Designing a small protein binder for GTP diphosphokinase

The target is GTP diphosphokinase from Bacilli, possibly a single domain of it, with this sequence: MNQWDQFLTPYKQAVDELKVKLKGMRKQYEVGEQASPIEFVTGRVKPIASIIDKANKRQIPFDRLREEMYDIAGLRMMCQFVEDIDVVVNILRQRKDFKVIEERDYIRNTKESGYRSYHVIIEYPIEHYKAKNLYWLRFRFVH

The starting design is a minibinder with this sequence: SLLKKLKAGKMTEDDFKKLMSQLKSADDEDAVIEKIIDAIKGQDLKTQKKTFKKMRKFFDADDNFDKLDKAAKKAKNGDESLAALMKLLAAQ

Here is the predicted structure of the unmutated complex.
């Protein structure tokens, strides 16, 4: 396993785990006979070439990527209504398995496209065989 | 520029590769998505479907890709086509 694969493995694990948790949350609404606020969930780890390109543009040293690049891994949630974004973000704030550390509201950007977004940065723990490490992931809610 | 080529429906495959790379490495991904949507909004439905067909080669597949891809192919008007494209871009 090369150094990039080792570096990205916890990010890939976090994306997979969070996708399962968010899809489980969506399913709880279906059991409760409520409309789900989440239309779909996806996630990705940024391609290595994109990480390198952004690190160079932002002058982030490669040995500081974990601490200085907060969007190496990302979750994307599509919501039907802007109000649904508020519902999901409030649930994320109350969860005990990770910590919300930053929120940015881009809903006010009223373009003809109708594109609205809300960004949340979380701190997510991944347990390794000798340590529990904290990783940043960015959630992007899109309407 | 790439956005002028996009609006005119004159993007090559290399141009789409560059555009998607710019999206994935952007400081402000939302701004790039909005600019792509604005450029494509002015195309007729036939041109939008050709644009999507070329662009989709450079999308990362995920759990939702097949559903969104089918929605884009089934689009009956520009609004449906653009909505499907926005979801695919946002997933990237």
């Amino acid at each position: 396993m090369n150094q990039w694969d080792q570096f990205l493995t916890p990010y890939k694990q976090a994306v997979d785990e969070l996708k399962v948790k968010l899809k489980g949350m969506r399913k709880q609404y279906e059991v409760g006979e409520q409309a789900s606020p989440i239309e779909f969930v996806t996630g990705r780890v940024k391609p290595i070439a994109s990480i390198i390109d952004k690190a160079n543009k932002r002058q982030i040293p490669f040995d500081r990527l974990r601490e200085e690049m907060y969007d190496i891994a990302g979750l994307r949630m599509m919501c039907q209504f802007v109000e649904d974004i508020d519902v999901v973000v409030n649930i994320l704030r109350q969860r005990k398995d990770f910590k919300v550390i930053e929120e940015r509201d881009y809903i006010r950007n009223t373009k003809e496209s109708g594109y609205r977004s809300y960004h949340v940065i979380i701190e997510y723990p991944i347990e390794h065989y000798k340590a529990k490490n904290l990783y940043w992931l960015r959630f992007r809610f899109v309407h | 520029s790439l956005l002028k080529k996009l609006k005119a429906g004159k993007m090559t495959e290399d141009d789409f590769k560059k555009l998607m790379s710019q999206l994935k490495s952007a400081d402000d991904e939302d701004a790039v998505i909005e600019k792509i949507i604005d450029a494509i909004k002015g195309q007729d439905l036939k041109t939008q479907k050709k644009t999507f067909k070329k662009m989709r080669k450079f999308f990362d597949a995920d759990d939702n890709f097949d559903k969104l891809d089918k929605a884009a192919k089934k689009a009956k008007n520009g609004d449906e086509s653009l909505a499907a494209l926005m979801k695919l871009l946002a997933a990237q």

Every structure and every shift in binding described here comes from computation, and none has been measured.

What does I33→Q do in the first trial, given that the binder's I33, in helix 3, rests against the target's Y115? The variant is predicted to bind worse than the starting design, which stays as the reference, the best design so far. The model cannot place the variant reliably, so its contacts are unknown. A polar amide is probably a poor substitute for a branched hydrocarbon beside an aromatic ring.

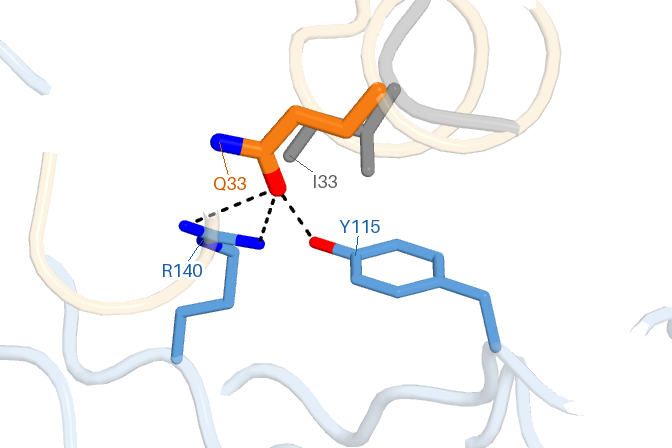
I33→Q near the target's Y115 and R140, with the old side chain in gray, the new one in orange and target residues in blue. In every panel, a dashed line is a polar contact in that particular model; the text counts only contacts that most of the models share.

The binder's D30, also in helix 3, lies against the target's Y115, hydrogen-bonds to Y115, S117 and H119, and forms a salt bridge with R140. How does D30→R fare? The predicted effect is strongly negative, and no dependable binding arrangement emerges. A short carboxylate can accept hydrogen bonds from a tight cluster of donors, whereas a long, positive arginine probably can neither fit there nor sit comfortably near R140.

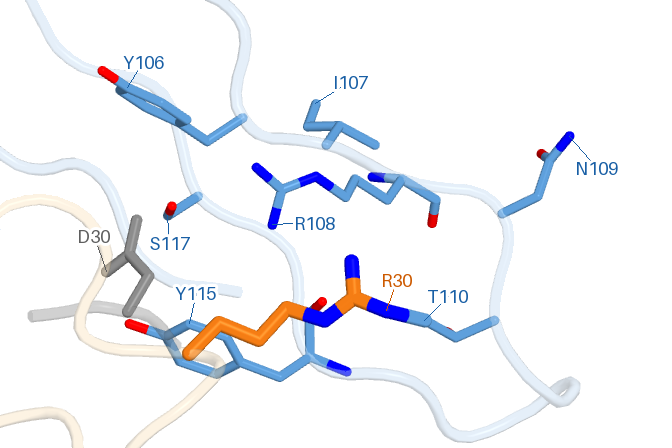
D30→R with the target's Y106 to T110, Y115 and S117.

What about K24→E in helix 2, where the binder's lysine uses its backbone to hydrogen-bond to the target's K46? This variant ranks better and becomes the reference. E24 lies against the target's P47, while salt bridges to the target's K19 and K23 pass from the binder's D63 to its D62. With the target's R44 and K46 nearby, a negative side chain plausibly suits this region better than a positive one, although E24 forms no salt bridge in this model.

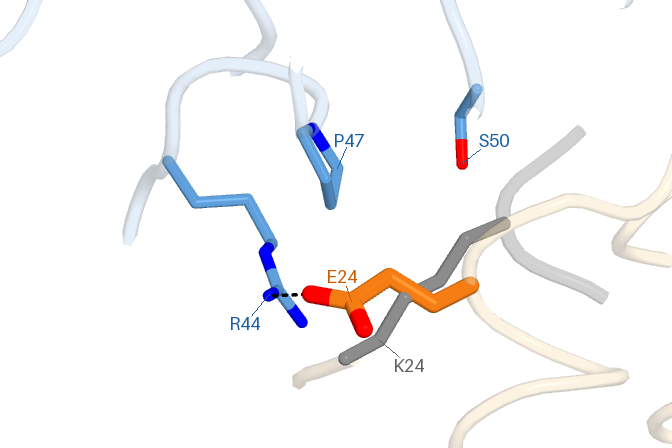
K24→E with the target's R44, P47 and S50.

In helix 6, the binder's A90 nestles against the target's M78 and V142, and its backbone hydrogen-bonds to R140. What follows from A90→Q? The design is predicted to bind far worse. Q90 keeps those contacts and also reaches the target's Y115, but the binder's Q92 loses a backbone hydrogen bond to R140. The added contact is evidently no guarantee of a better fit: a larger, polar group may crowd this hydrophobic spot and shift the binder's tail.

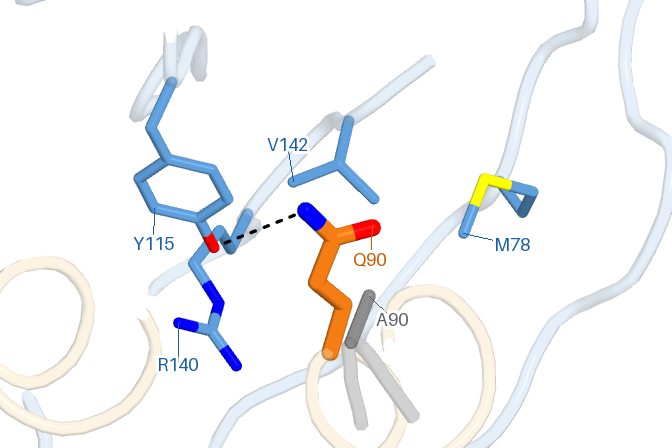
A90→Q with the target's M78, Y115, R140 and V142.

How does M86→E turn out, when this helix 6 methionine of the binder lies over the target's G114? It is inferior by the score. E86 only grazes the target's Y115, and the binder also loses the salt bridge from E29 to R140 and the hydrogen bond from D30 to Y115. Methionine can cover an exposed stretch of loop at little cost, while a carboxylate prefers water, which may be why the neighboring contacts loosen.

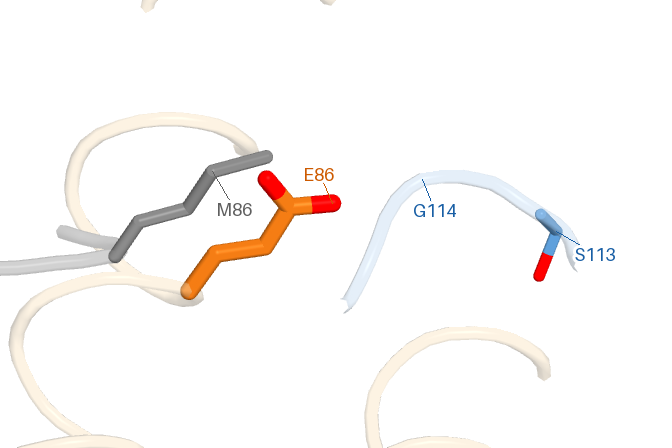
M86→E with the target's S113 and G114.

Back at the binder's A90, beside the target's M78 and V142 and bonded through its backbone to R140, what is the effect of A90→D? It is predicted to be very harmful, and the model finds no trustworthy placement. Despite the target's nearby arginines, the side chain at this position faces nonpolar groups. Together with the glutamine result, this suggests a need for something small and nonpolar.

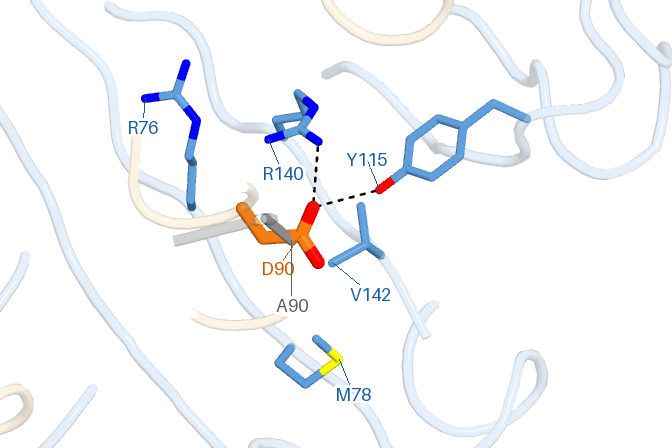
A90→D with the target's R76, M78, Y115, R140 and V142.

The binder's E34, in helix 3, touches the target's Y115, and its terminal Q92 makes backbone hydrogen bonds to the target's R76 and R140. What happens with E34→R/Q92→N? The pair ranks about level with the reference and is not carried forward. R34 still touches Y115 and adds a salt bridge to the target's E112, and N92 keeps the backbone bonds. Elsewhere, the binder's K41 loses its hydrogen bond to the target's E112, and its D63 loses a salt bridge to R26. Gains and losses may cancel, though the two changes cannot be judged separately.

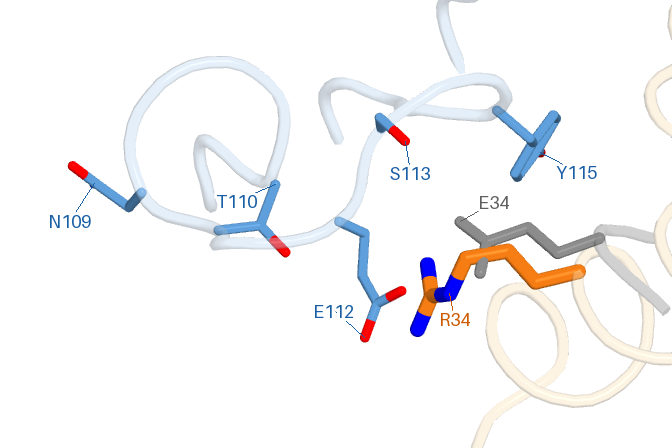
E34→R with the target's N109, T110, E112, S113 and Y115.

What comes of D62→R, in a binder loop where the aspartate forms salt bridges with the target's K19 and K23 and hydrogen-bonds to T42? The predicted effect is roughly neutral, and the reference stands. R62 has no lasting contact with the target, and the binder sits in a different orientation. The tie therefore compares two ways of docking and says little about whether the original site accepts arginine.

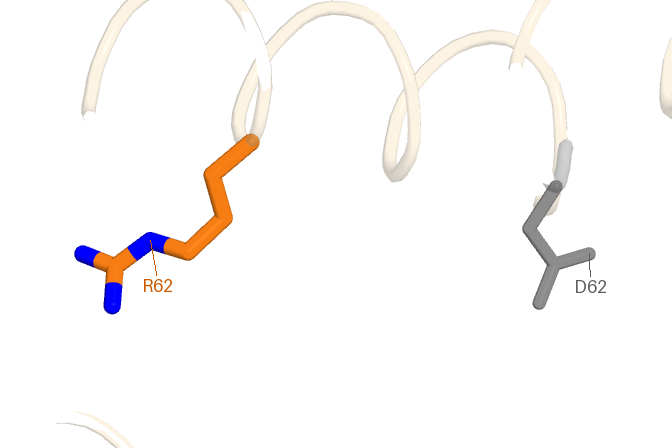
D62→R, with the old binder overlaid on the new pose and no target residue near enough to be drawn.

The binder's I33 still rests against the target's Y115, so how does I33→L compare? It ranks worse. L33 also touches Y115, but the binder's D30 loses its salt bridge to R140 and its I37 loses contact with S113. Since leucine matches isoleucine in size and is similarly hydrophobic, the position of the branch seems to matter, perhaps by setting how helix 3 lies on the target.

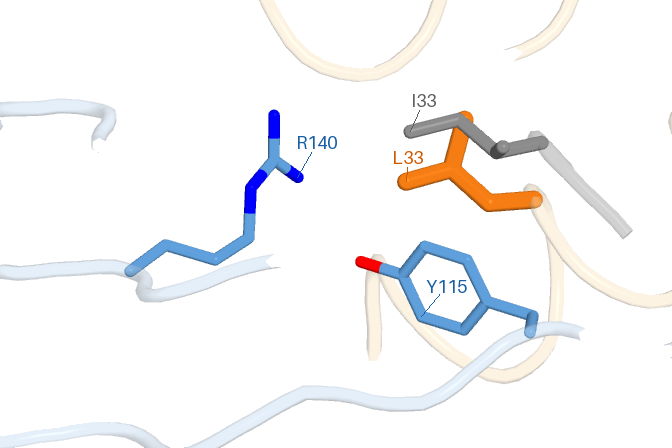
I33→L with the target's Y115 and R140.

And I33→K, at that same binder contact with the target's Y115? This design is far inferior by the score. The lysine still lies along Y115, but brings its positive charge close to the target's R140. Repulsion probably adds to the cost of losing isoleucine's shape. Farther away, the binder's D62 loses its bonds to the target's K23 and T42.

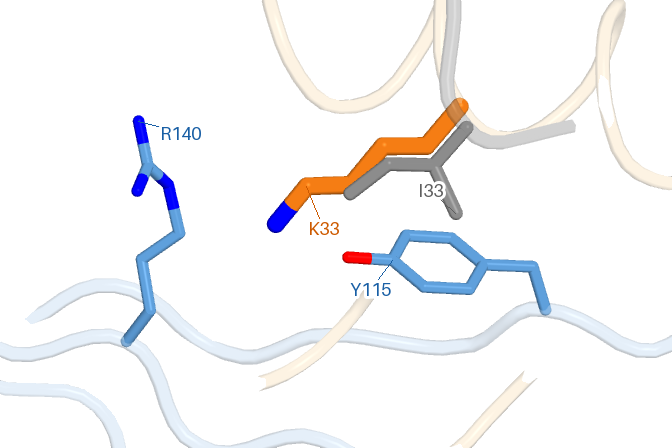
I33→K with the target's Y115 and R140.

The binder's S25, in helix 2, touches the target's S50, and its F65, in helix 5, lies against the target's F40. How does S25→Y/F65→Y perform? The pair is predicted to bind better, and both changes join K24→E in the reference. Y25 spreads across the target's A49 and S50, while Y65 keeps the contact with F40. The binder's D62 gives up its salt bridges to the target's K19 and K23. Broader coverage of the target helix by a ring is a plausible reason for the gain, but neither change has been tested alone.

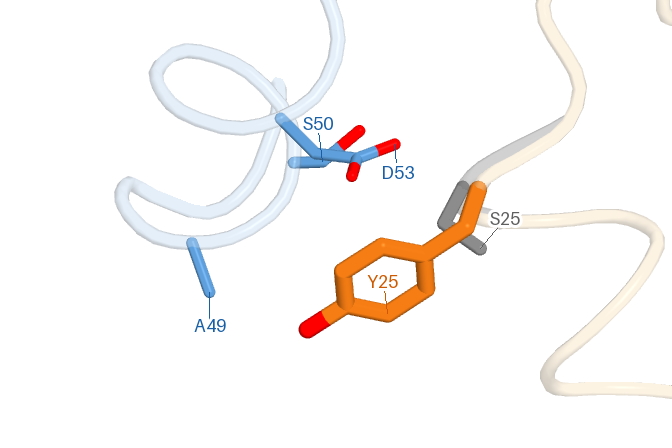
S25→Y with the target's A49, S50 and D53.

In helix 3, the binder's K41 hydrogen-bonds to the backbone of the target's E112 and S113 and leans on S113. What does K41→E bring? The variant ranks far worse. E41 only brushes S113, and the binder's M86 loses contact with G114. Glutamate cannot donate hydrogen bonds as lysine does, and its charge may be unwelcome near the target's E112, though these explanations are tentative.

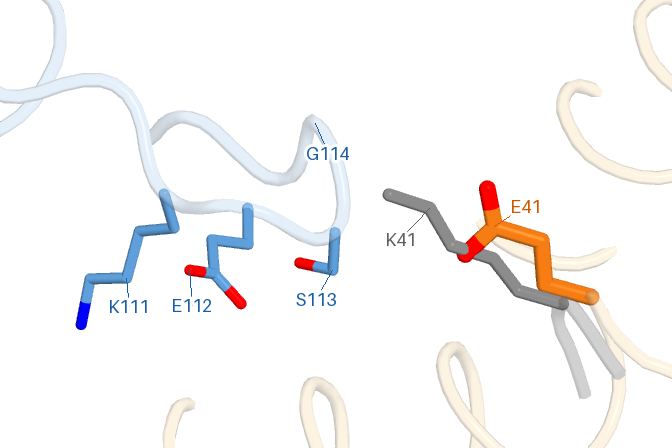
K41→E with the target's K111, E112, S113 and G114.

What is the outcome of I33→R, again replacing the binder's isoleucine against the target's Y115? The predicted effect is heavily negative, and the model settles on no reliable complex. Every substitute tried here falls short of isoleucine, and the positive ones fall furthest, which is consistent with a shape-sensitive contact next to the target's R140.

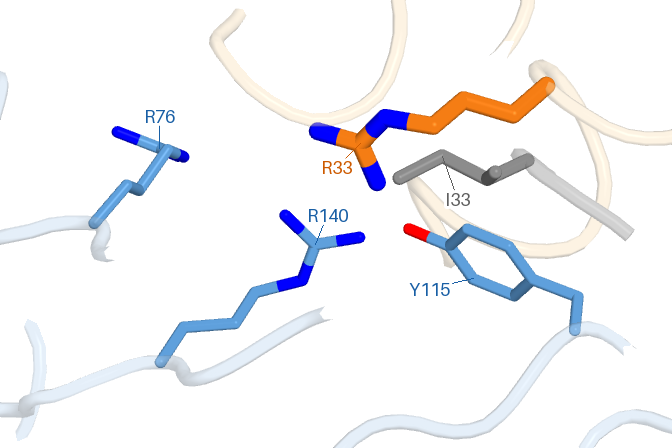
I33→R with the target's R76, Y115 and R140.

The binder's N64, in helix 5, touches the target's F40 and hydrogen-bonds to the backbone of the target's V41. How does N64→E do? It is superior by the score and is carried into the reference. E64 keeps both interactions and adds salt bridges to the target's K23 and R26, so its extra reach and negative charge seem well matched to this basic patch. The binder's E24 also gains a salt bridge to R44 and a hydrogen bond to S50. The improvement comes even though the binder's E29 loses salt bridges to R44 and R76, and its D30 loses the one to R140.

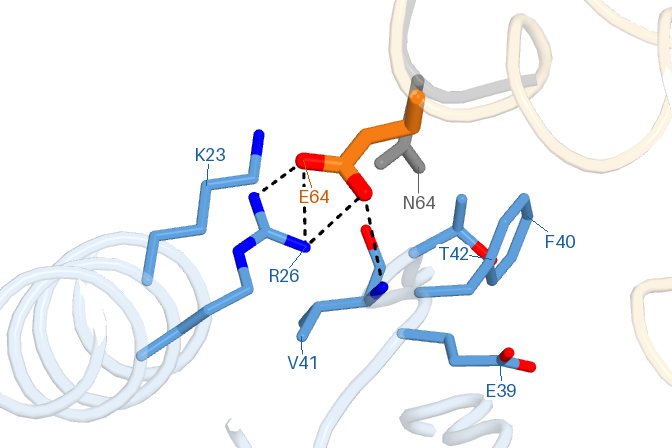
N64→E with the target's K23, R26 and E39 to T42.

With the binder's E64 now touching the target's F40 and bonded to K23, R26 and the V41 backbone, what does E64→V do? The change is predicted to be harmful. V64 retains only the contact with F40. The binder's L68 and K87 come against that ring as its Y65 and A91 leave it. Hydrophobic contact alone apparently cannot replace the polar bonds, which fits glutamate ranking above both asparagine and valine.

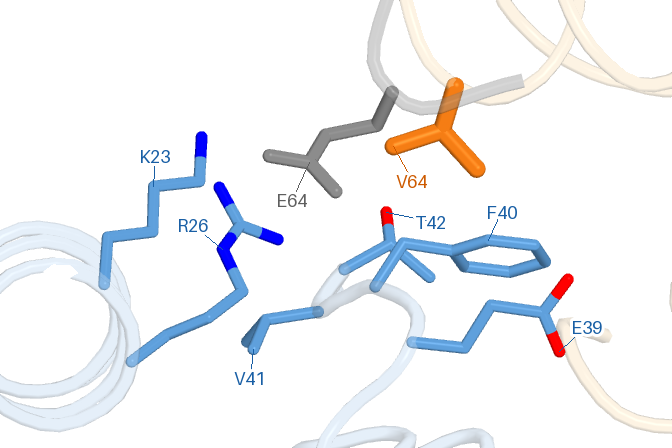
E64→V with the target's K23, R26 and E39 to T42.

In the reference, the binder's Y25 covers the target's A49, S50 and D53, and makes a backbone hydrogen bond to K57. What about Y25→D? This variant is predicted to bind worse. D25 hydrogen-bonds to S50 but sits close to the like charge of the target's D53, and the binder's E24 trades its S50 contacts for bonds to K46. Lost coverage and repulsion probably both contribute, so the trial does not establish how much tyrosine gains over the original serine.

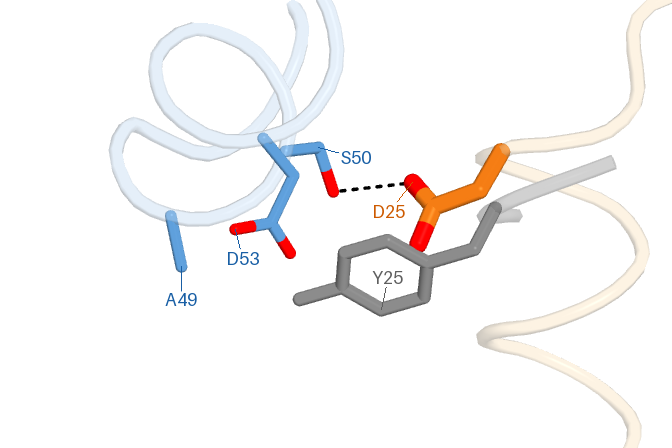
Y25→D with the target's A49, S50 and D53.

The binder's K41 currently hydrogen-bonds to the backbone of the target's E112 and touches S113. How does K41→D fare? It is predicted to be essentially harmless, with no gain either, so lysine stays. D41 makes only a glancing contact with the target's K111. Losing lysine's bonds or adding a negative charge therefore cannot fully explain the glutamate result. Side-chain length may matter, and the reference has changed in between, but the contacts do not settle the difference.

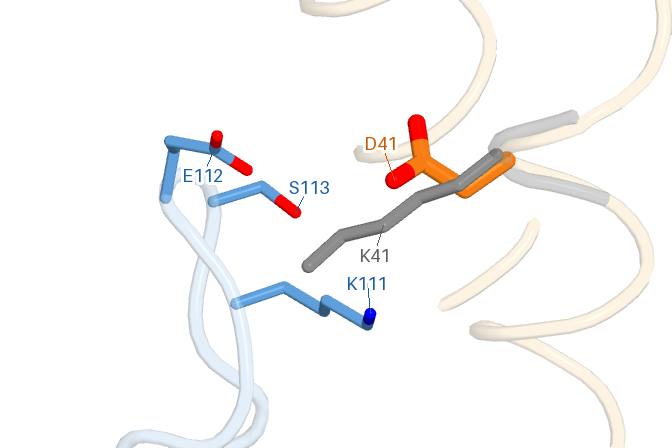
K41→D with the target's K111, E112 and S113.

In helix 6, the binder's K87 forms a salt bridge with the target's E39 and lies against M78. What is the effect of K87→L? The design ranks worse. L87 keeps the M78 contact but cannot pair with E39, and new salt bridges from the binder's D30 to R140 and its D62 to K19 do not make up the difference. Lysine likely serves two purposes here, with its hydrocarbon stem against methionine and its charged tip at glutamate.

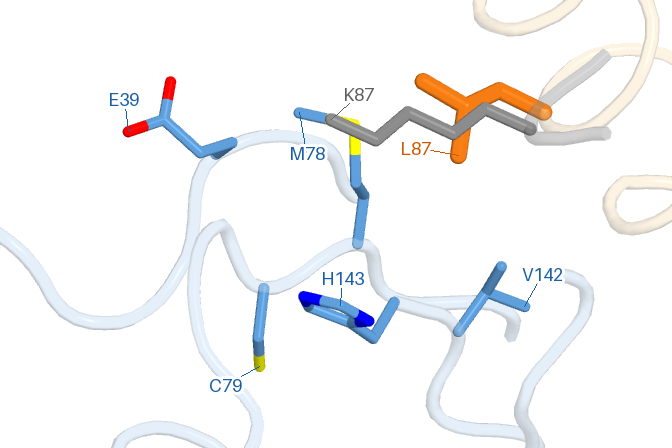
K87→L with the target's E39, M78, C79, V142 and H143.

The binder's E29, in helix 3, forms salt bridges with the target's R138 and R140 while sitting near the like charge of the target's D71. How does E29→L turn out? The predicted effect is negative. L29 makes only faint contact with R140, and the binder's E34, K41 and M86 lose contacts with the target's S113 and G114. Attraction to the arginines appears to outweigh any repulsion from D71.

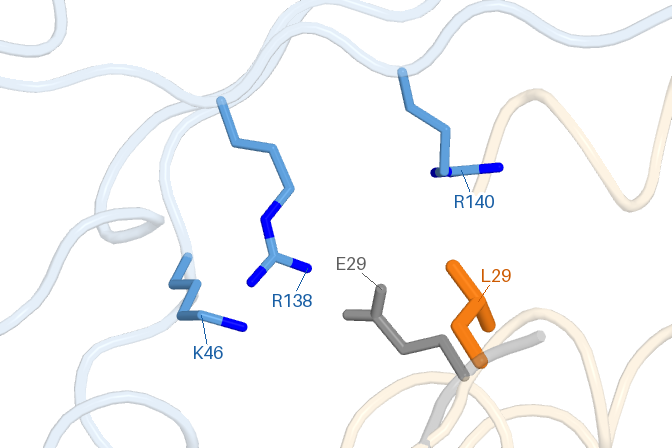
E29→L with the target's K46, R138 and R140.

The best design overall carries K24→E/S25→Y/N64→E/F65→Y. It is predicted to bind far better than the starting design, and its interface is modelled with confidence.

Its sequence is: SLLKKLKAGKMTEDDFKKLMSQLEYADDEDAVIEKIIDAIKGQDLKTQKKTFKKMRKFFDADDEYDKLDKAAKKAKNGDESLAALMKLLAAQ

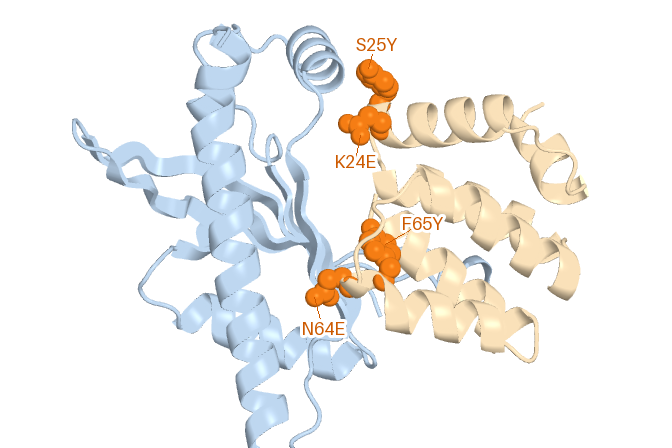
The whole final complex, with the target in pale blue, the binder in pale orange and the side chains that differ from the start as orange spheres.

The predictions favor a binder that surrounds the target's Y115 with closely fitted side chains. Binder position 30 is best served by its aspartate, bonded to the target's Y115, S117 and H119, and position 33 by isoleucine against the ring. Methionine suits position 86 over the target's G114, and a small, nonpolar alanine suits position 90 beside V142. The binder's tail adds backbone hydrogen bonds to the target's R76 and R140.

Around this core, the predictions favor matched charges: glutamate at binder position 24 near the target's R44, at 29 facing R138 and R140, and at 64 facing K23 and R26, with lysine at 87 facing E39. Tyrosines at binder positions 25 and 65, against the target's A49 and S50 and its F40 respectively, are favored as a pair. Lysine is a reasonable choice at binder position 41, where aspartate is tolerated but glutamate fares badly.

The predictions weigh most heavily against positive charge at binder positions 30 and 33 and larger, polar side chains at 90. They also discourage acidic residues at 25 and 86, even the conservative leucine at 33, and giving up the salt bridges at 29, 64 or 87 for hydrophobic side chains.